Substitutions in a minibinder against an archaeal acylphosphatase

The target is acylphosphatase from a Candidatus Woesearchaeota archaeon.

Target sequence: MQKRYRIIISGDVHGVFFRAFVQENAQQLGLKGWVKNVSNKSKKVEAIVEGDEDKIRLLVELCKKGPTSATVENIKAREEKYKGEFTDFSIHY

Starting binder sequence: SEHMPRVTARVFSELSKAFERLTAARVPPEAIISELIALVYRIARENGVSEEEVRRIVSFYRRVILAALRADAIERAQEEGEEGGGGQ

Here is the predicted structure of the unmutated complex.
């Protein structure tokens, strides 16, 4: 089933390598959307992800493991109304 | 315990220390990269890691590294544009 989630990832995760890790995994899973740093003082990354719910769950699990240069402390995921508005998965700035 | 995150955090710490020492000794970055790639071969041979597994890991992280470098370049260009007068 096609779903849309807003995902907030907290921890030592704000480097470009982590965001590239998220993008590559999302692309390989066929997911669409974007990922970006939350730019205030935060150690947070925000993503909007649309696609198969099972694949979104796999992306979340992959983010929890992360690359070793990142420490994921918490992930919050909130379902939103599916819009089907994306054609790819990209890094936003 | 042997949780994967604990093992990988130790690997990261040890490699970071080695990298800092080599950088302080002014070892060229290209030499460091070359020897790290040679270690992939050594690790695969000594631990029986299959060619397919090496290909998958290398292909995945090749794409991640290139995407990260591209994102860095974009962010630096945006910072320069904003410094130059709020969007030039």

Every structure and outcome here is computed from a predicted interface, not measured.

1. The first candidate makes I57L and A71V in binder helix 3. I57 has no stable contact with the target, while A71 rests on target V16 and Y93. With these substitutions, predicted affinity rises. V71 keeps both partners and adds target I91, L57 stays clear, and binder F60 and D72 ease off target Q28 and V16 respectively. Valine may fill this hydrophobic patch better here, though I57L could also contribute. Both substitutions enter the baseline.

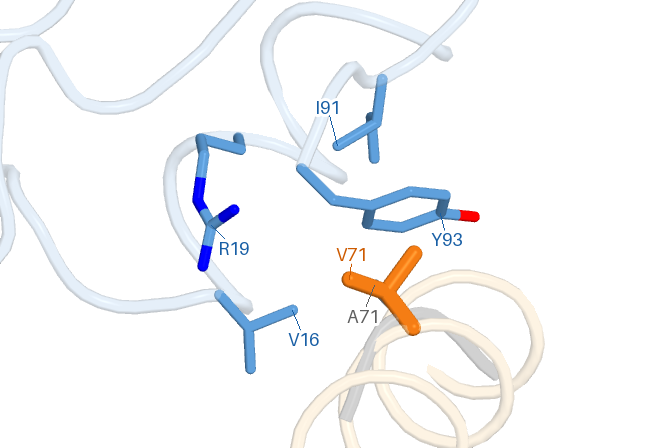
A71V, with the old side chain in gray, the new one in orange, and target V16, R19, I91 and Y93 in blue. Here and below, any dashes link polar atoms that lie close in one sampled model; the text counts only contacts that most of the models share.

2. L15V shortens a helix 1 residue that makes no lasting target contact, and V71A trims the side chain lying against target V16, I91 and Y93. Carrying both, the binder is impaired in predicted binding relative to the baseline. V15 stays off the target and A71 loses I91. That loss may matter, as may altered packing within the binder around position 15.

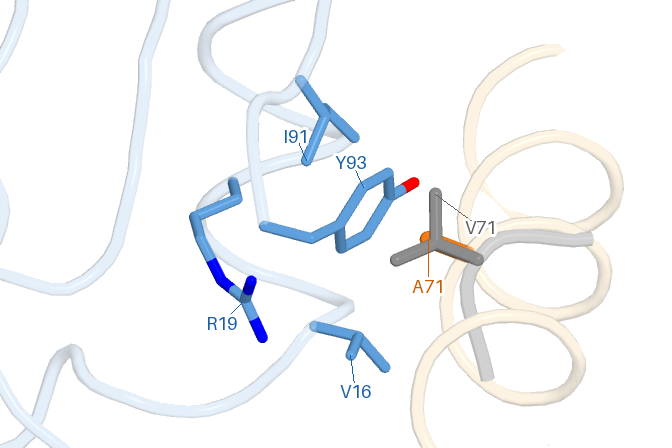
V71A beside target V16, R19, I91 and Y93.

3. F60V, R63K, A67G and V71L all fall in helix 3. F60 lies across target F21, E24 and N25, R63 forms a salt bridge with target E24, A67 grazes target A20 and Q23, and V71 covers target V16, I91 and Y93. This candidate is predicted to bind far worse than the baseline. It has no reliable docked position, so its contacts cannot be read. Losing the aromatic ring and putting glycine into a helix are both plausible costs.

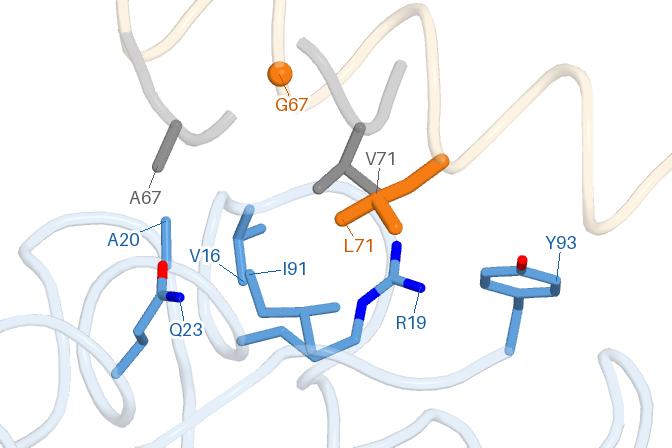
V71L and A67G near target V16, A20, Q23, I91 and Y93.

4. S34E changes a helix 2 residue outside the interface, V71A shrinks the partner of target V16, I91 and Y93, and D72H replaces an acid that just brushes target V16. Taken as a whole, the variant is expected to bind far less tightly than the baseline. No dependable complex emerges, and the three effects cannot be separated from this candidate alone.

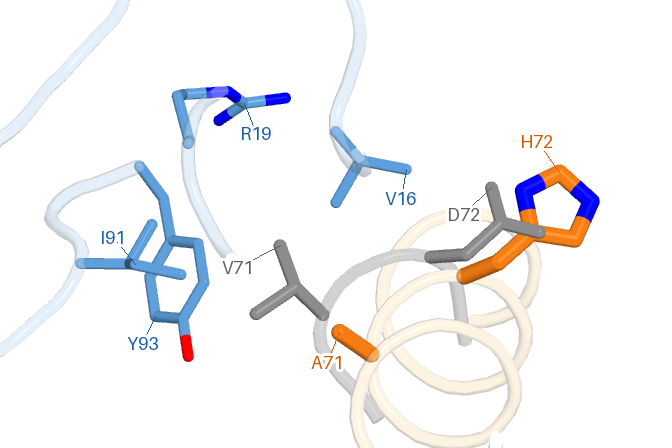
V71A and D72H, overlaid on the baseline pose, with target V16, R19, I91 and Y93.

5. V71A and D72H now come without S34E, again changing the two neighbors that face target V16 and its surroundings. The predicted effect on affinity is strongly detrimental. The binder's placement is again uncertain, so S34E is not needed for the loss. This baseline apparently cannot absorb the pair, although no contacts are available to show why.

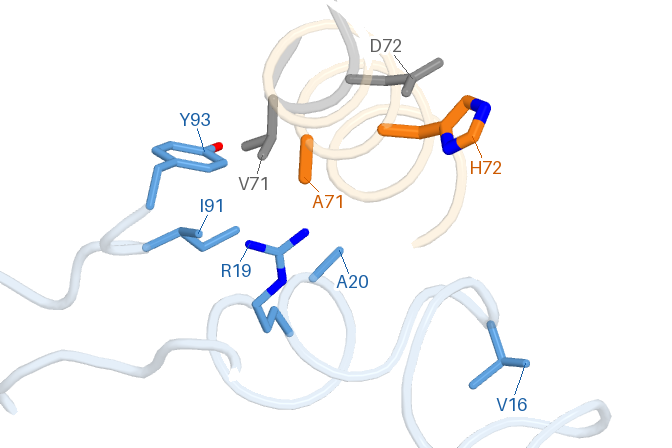
V71A and D72H with target V16, R19, A20, I91 and Y93.

6. This candidate combines F12Y, Y61G, R63E and V64A. F12 touches target S69, Y61 leans on target F17, R63 pairs with target E24, and V64 nestles among target F17, A20, F21 and E24. Modified in this way, the binder falls sharply in computed affinity. It finds no convincing pose. Likely reasons are that G61 and A64 strip away hydrophobic surface and that E63 sets one acid against another.

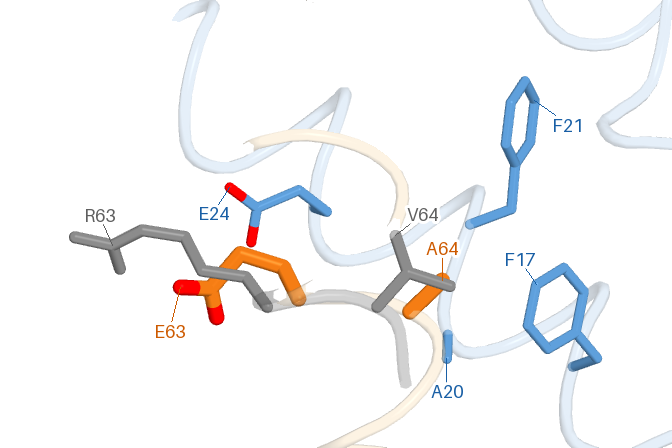
V64A and R63E, overlaid on the baseline pose, with target F17, A20, F21 and E24.

7. P5E and T8N in helix 1 accompany I33E in helix 2. Of the old residues only T8 steadily meets the target, at T68. With all three, the binder is greatly improved in predicted binding over the baseline. N8 now sits on target P67, as does binder A9, and binder F12 gains target F17 and F18, while E5 and E33 make no stable contact. Helix 1 seems to settle more fully against the target, though no single substitution can take the credit. All three are carried forward.

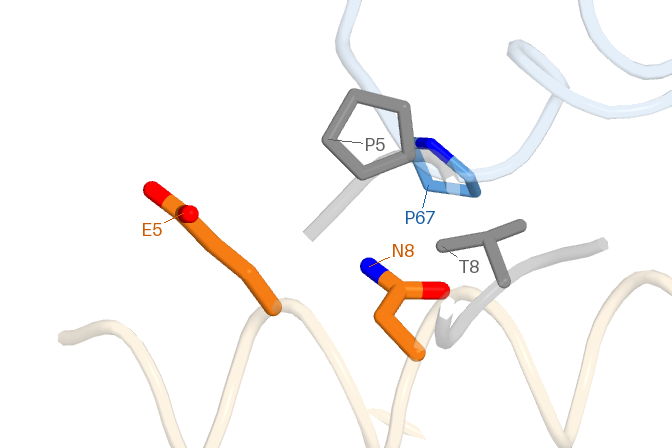
T8N and P5E near target P67, with the old binder overlaid on the new pose.

8. A9K, E20K, F60L and D72Q come together. A9 contacts target P67, F60 spans target F21, E24, N25 and Q28, and E20 and D72 graze target G15 and V16 respectively. So substituted, the binder is modelled to bind worse than the baseline. K9 keeps P67, adds target G66 and hydrogen-bonds to target S69, but L60 only skims N25. K20 leaves the target, Q72 still grazes V16, and binder V71 loses target Y93. The lost aromatic packing may outweigh what the lysine gains.

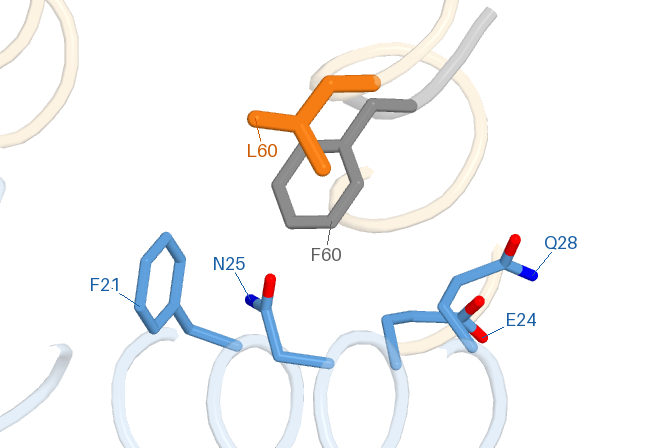
F60L opposite target F21, E24, N25 and Q28.

9. Y61F removes the hydroxyl from a ring that meets target F17 and F21, and I74M replaces a branched side chain lying on target Y93. By prediction, this variant may well bind less tightly than the baseline. F61 keeps only F17, M74 stays on Y93, and binder A9 slips off target P67. The tyrosine's extra reach may be useful, but a cost from the more flexible methionine cannot be excluded.

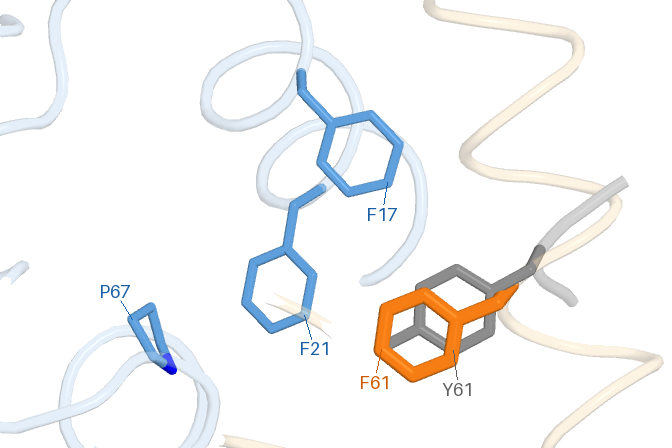
Y61F among target F17, F21 and P67.

10. N8R, V40I and V71A each alter a different helix. N8 rests on target P67, V40 has no regular target partner, and V71 meets target V16, I91 and Y93. The computed effect on affinity is severely detrimental. The binder cannot be placed with confidence. A long, charged arginine may fit poorly beside P67, though it is not tested alone.

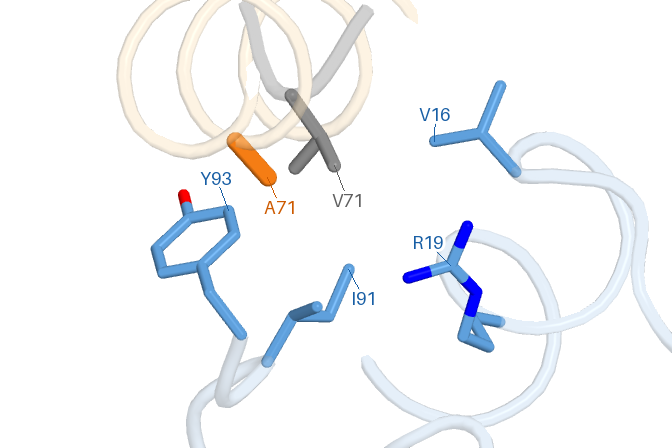
V71A, overlaid on the baseline pose, with target V16, R19, I91 and Y93.

11. F60R, R63H and I74M replace, in turn, the ring over target F21, E24, N25 and Q28, the salt bridge partner of target E24, and a contact with target Y93. Through these substitutions, predicted affinity drops steeply. R60 merely brushes target F21, N25 and L62, H63 touches E24 without the salt bridge, and neither M74 nor binder V71 holds Y93. Helix 3 probably suffers from losing both packing and charge pairing.

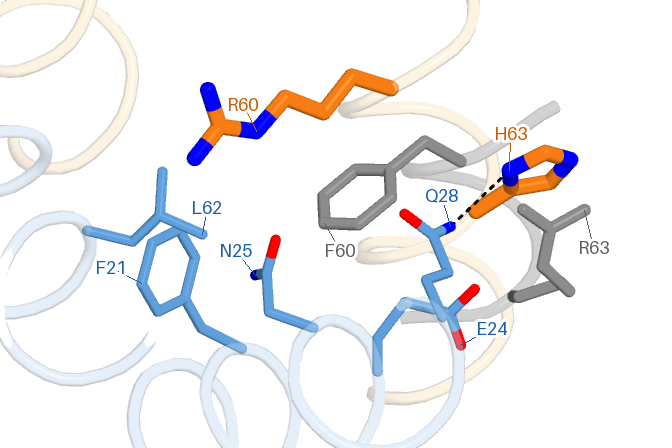
F60R and R63H facing target F21, E24, N25, Q28 and L62.

12. Next come Y61W, V64M and E75V. Y61 and V64 share target F17 and F21, V64 also reaches target A20 and E24, and E75 forms a salt bridge with target R19 while lying against target Y93. Relative to the baseline, the binder is heavily impaired in modelled binding. W61 scarcely reaches F17, M64 loses E24, and V75 gives up the salt bridge and only skims Y93. Binder N8 and A9 leave target P67, with A9 moving to target T68, and binder F12 loses target F21. The added bulk may push the helices out of position.

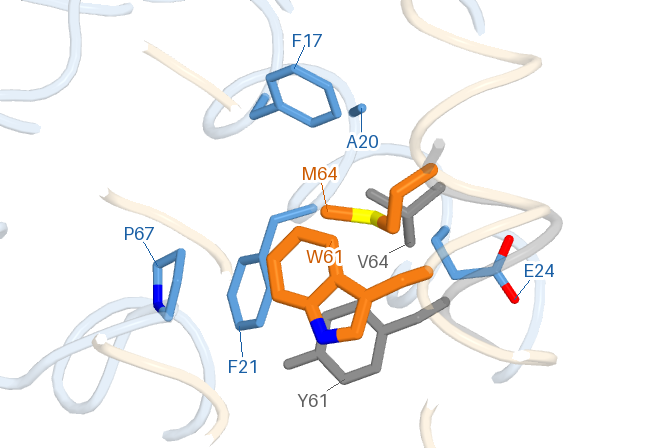
V64M and Y61W with target F17, A20, F21, E24 and P67.

13. N8T, A9E, S16T and R63Y change four contacting residues. N8 and A9 lie on target P67, S16 on target F17, and R63 pairs with target E24. Carrying this set, the binder is expected to bind much worse than the baseline. T8 only grazes target G66, E9 shifts to target T68, T16 hardly meets F17, and Y63 contacts E24 with no charge to offer. Binder F12 and Y61 also lose target T68 and F21 respectively. A looser helix 1 and the missing salt bridge could both contribute.

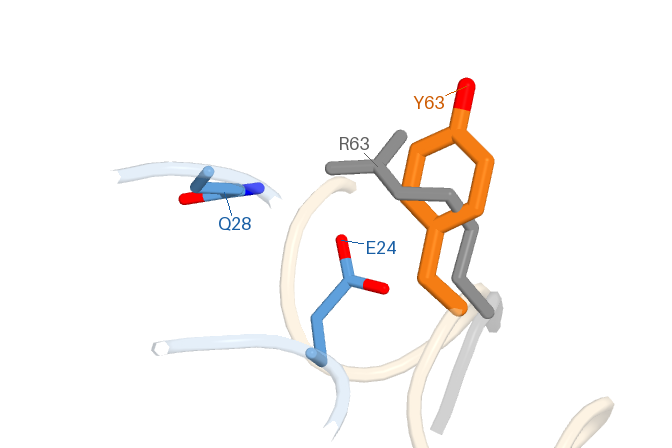
R63Y beside target E24 and Q28.

14. E35I changes a helix 2 residue with no persistent target contact, while V71A shortens the side chain on target V16, I91 and Y93. In the prediction, this variant may well bind as tightly as the baseline, which stays in place. I35 makes no contact, A71 loses I91, binder N8 and A9 leave target P67, and binder F12 leaves target T68. The contacts do not explain why these losses cost so little.

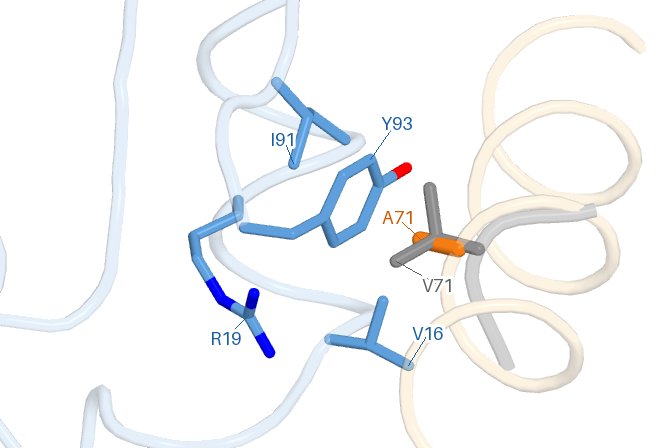
V71A facing target V16, R19, I91 and Y93.

15. E20T, F60Y and V64W act on a residue brushing target G15, the ring spanning target F21, E24, N25 and Q28, and the valine enclosed by target F17, A20, F21 and E24. The expected effect on affinity is highly detrimental. No trustworthy pose results. Tryptophan is probably too large for the space at 64, though the other two substitutions may add to the loss.

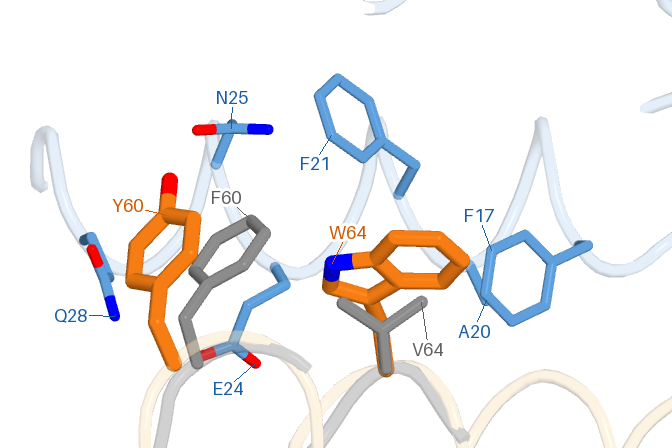
V64W and F60Y, overlaid on the baseline pose, with target F17, A20, F21, E24, N25 and Q28.

16. V71A is paired with Q78R. V71 contacts target V16, I91 and Y93, and Q78 only just reaches that same tyrosine. With the binder so modified, predicted affinity holds about steady, and the baseline is kept. A71 retains only Y93, against which R78 now lies. The arginine may compensate, or valine may simply matter little on this baseline.

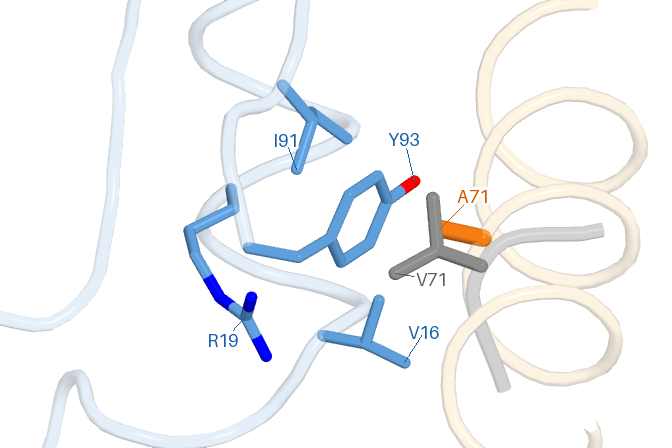
V71A near target V16, R19, I91 and Y93.

17. E35I and V40I in helix 2 join V71A and D72H in helix 3. E35 and V40 have no stable target partners, V71 meets target V16, I91 and Y93, and D72 grazes target V16. Carrying all four, the binder is improved in predicted binding over the baseline, and all are kept. I35 and I40 remain off the target, A71 holds only Y93, and H72 still just grazes V16, so these contacts do not explain the gain. The isoleucines may act through the binder's own packing. V71A with D72H was very costly in candidate 5, which suggests that the pair's effect depends on the surrounding sequence.

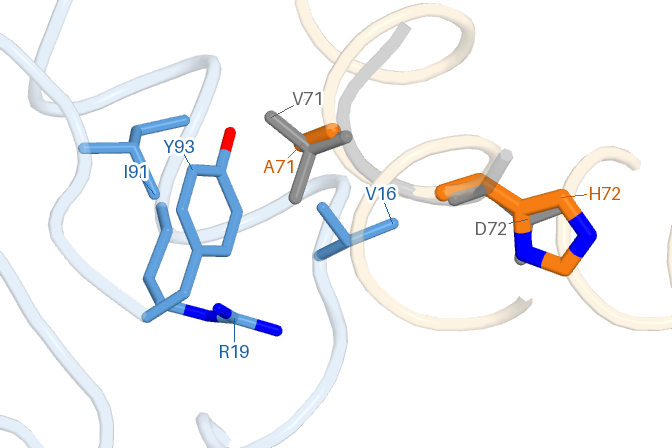
V71A and D72H beside target V16, R19, I91 and Y93.

Candidate 17 is the best design overall, with a confidently modelled interface and far better predicted binding than the start. It carries P5E, T8N, I33E, E35I, V40I, I57L and D72H, with position 71 back at alanine.

Final sequence: SEHMERVNARVFSELSKAFERLTAARVPPEAIESILIALIYRIARENGVSEEEVRRLVSFYRRVILAALRAHAIERAQEEGEEGGGGQ

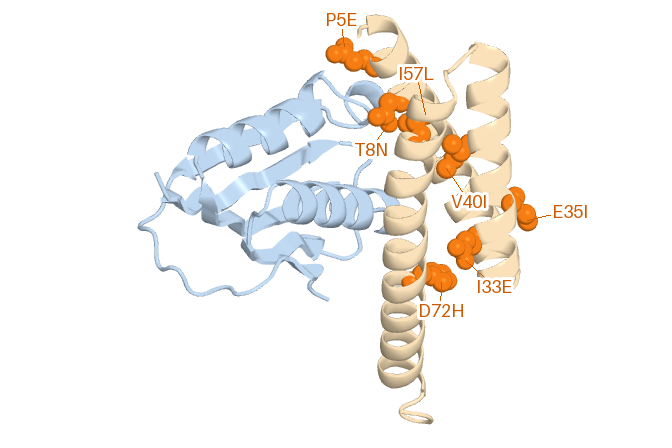
The whole final complex, with the target in pale blue, the binder in pale orange, and side chains that differ from the start as orange spheres.

The predictions favor a binder that surrounds target F17 and F21 with mostly hydrophobic side chains from two helices. Binder F12, Y61 and V64 touch both rings, L15, S16, F19 and A68 close around target F17, and F60 covers target F21, E24 and N25. The preferred arrangement has phenylalanine at 60, tyrosine at 61 and a compact valine at 64. Every candidate that changes one of these fares worse, although always with other substitutions present. On helix 1, the small N8 and A9 suit the target loop at P67, while F12 also reaches that loop and target F18.

Around this center, the predictions favor two salt bridges, from binder R63 to target E24 and from binder E75 to target R19, with binder A71, I74, E75 and Q78 gathered on target Y93. Position 71 can be alanine or valine, depending on the rest of the sequence. Positions away from the target also deserve attention, since every improved candidate changes at least one.

The changes to avoid, as far as these combined substitutions show, are removing the rings at binder 60 or 61, enlarging or shrinking 64, placing arginine at 8, putting glycine into helix 3, and giving up either salt bridge.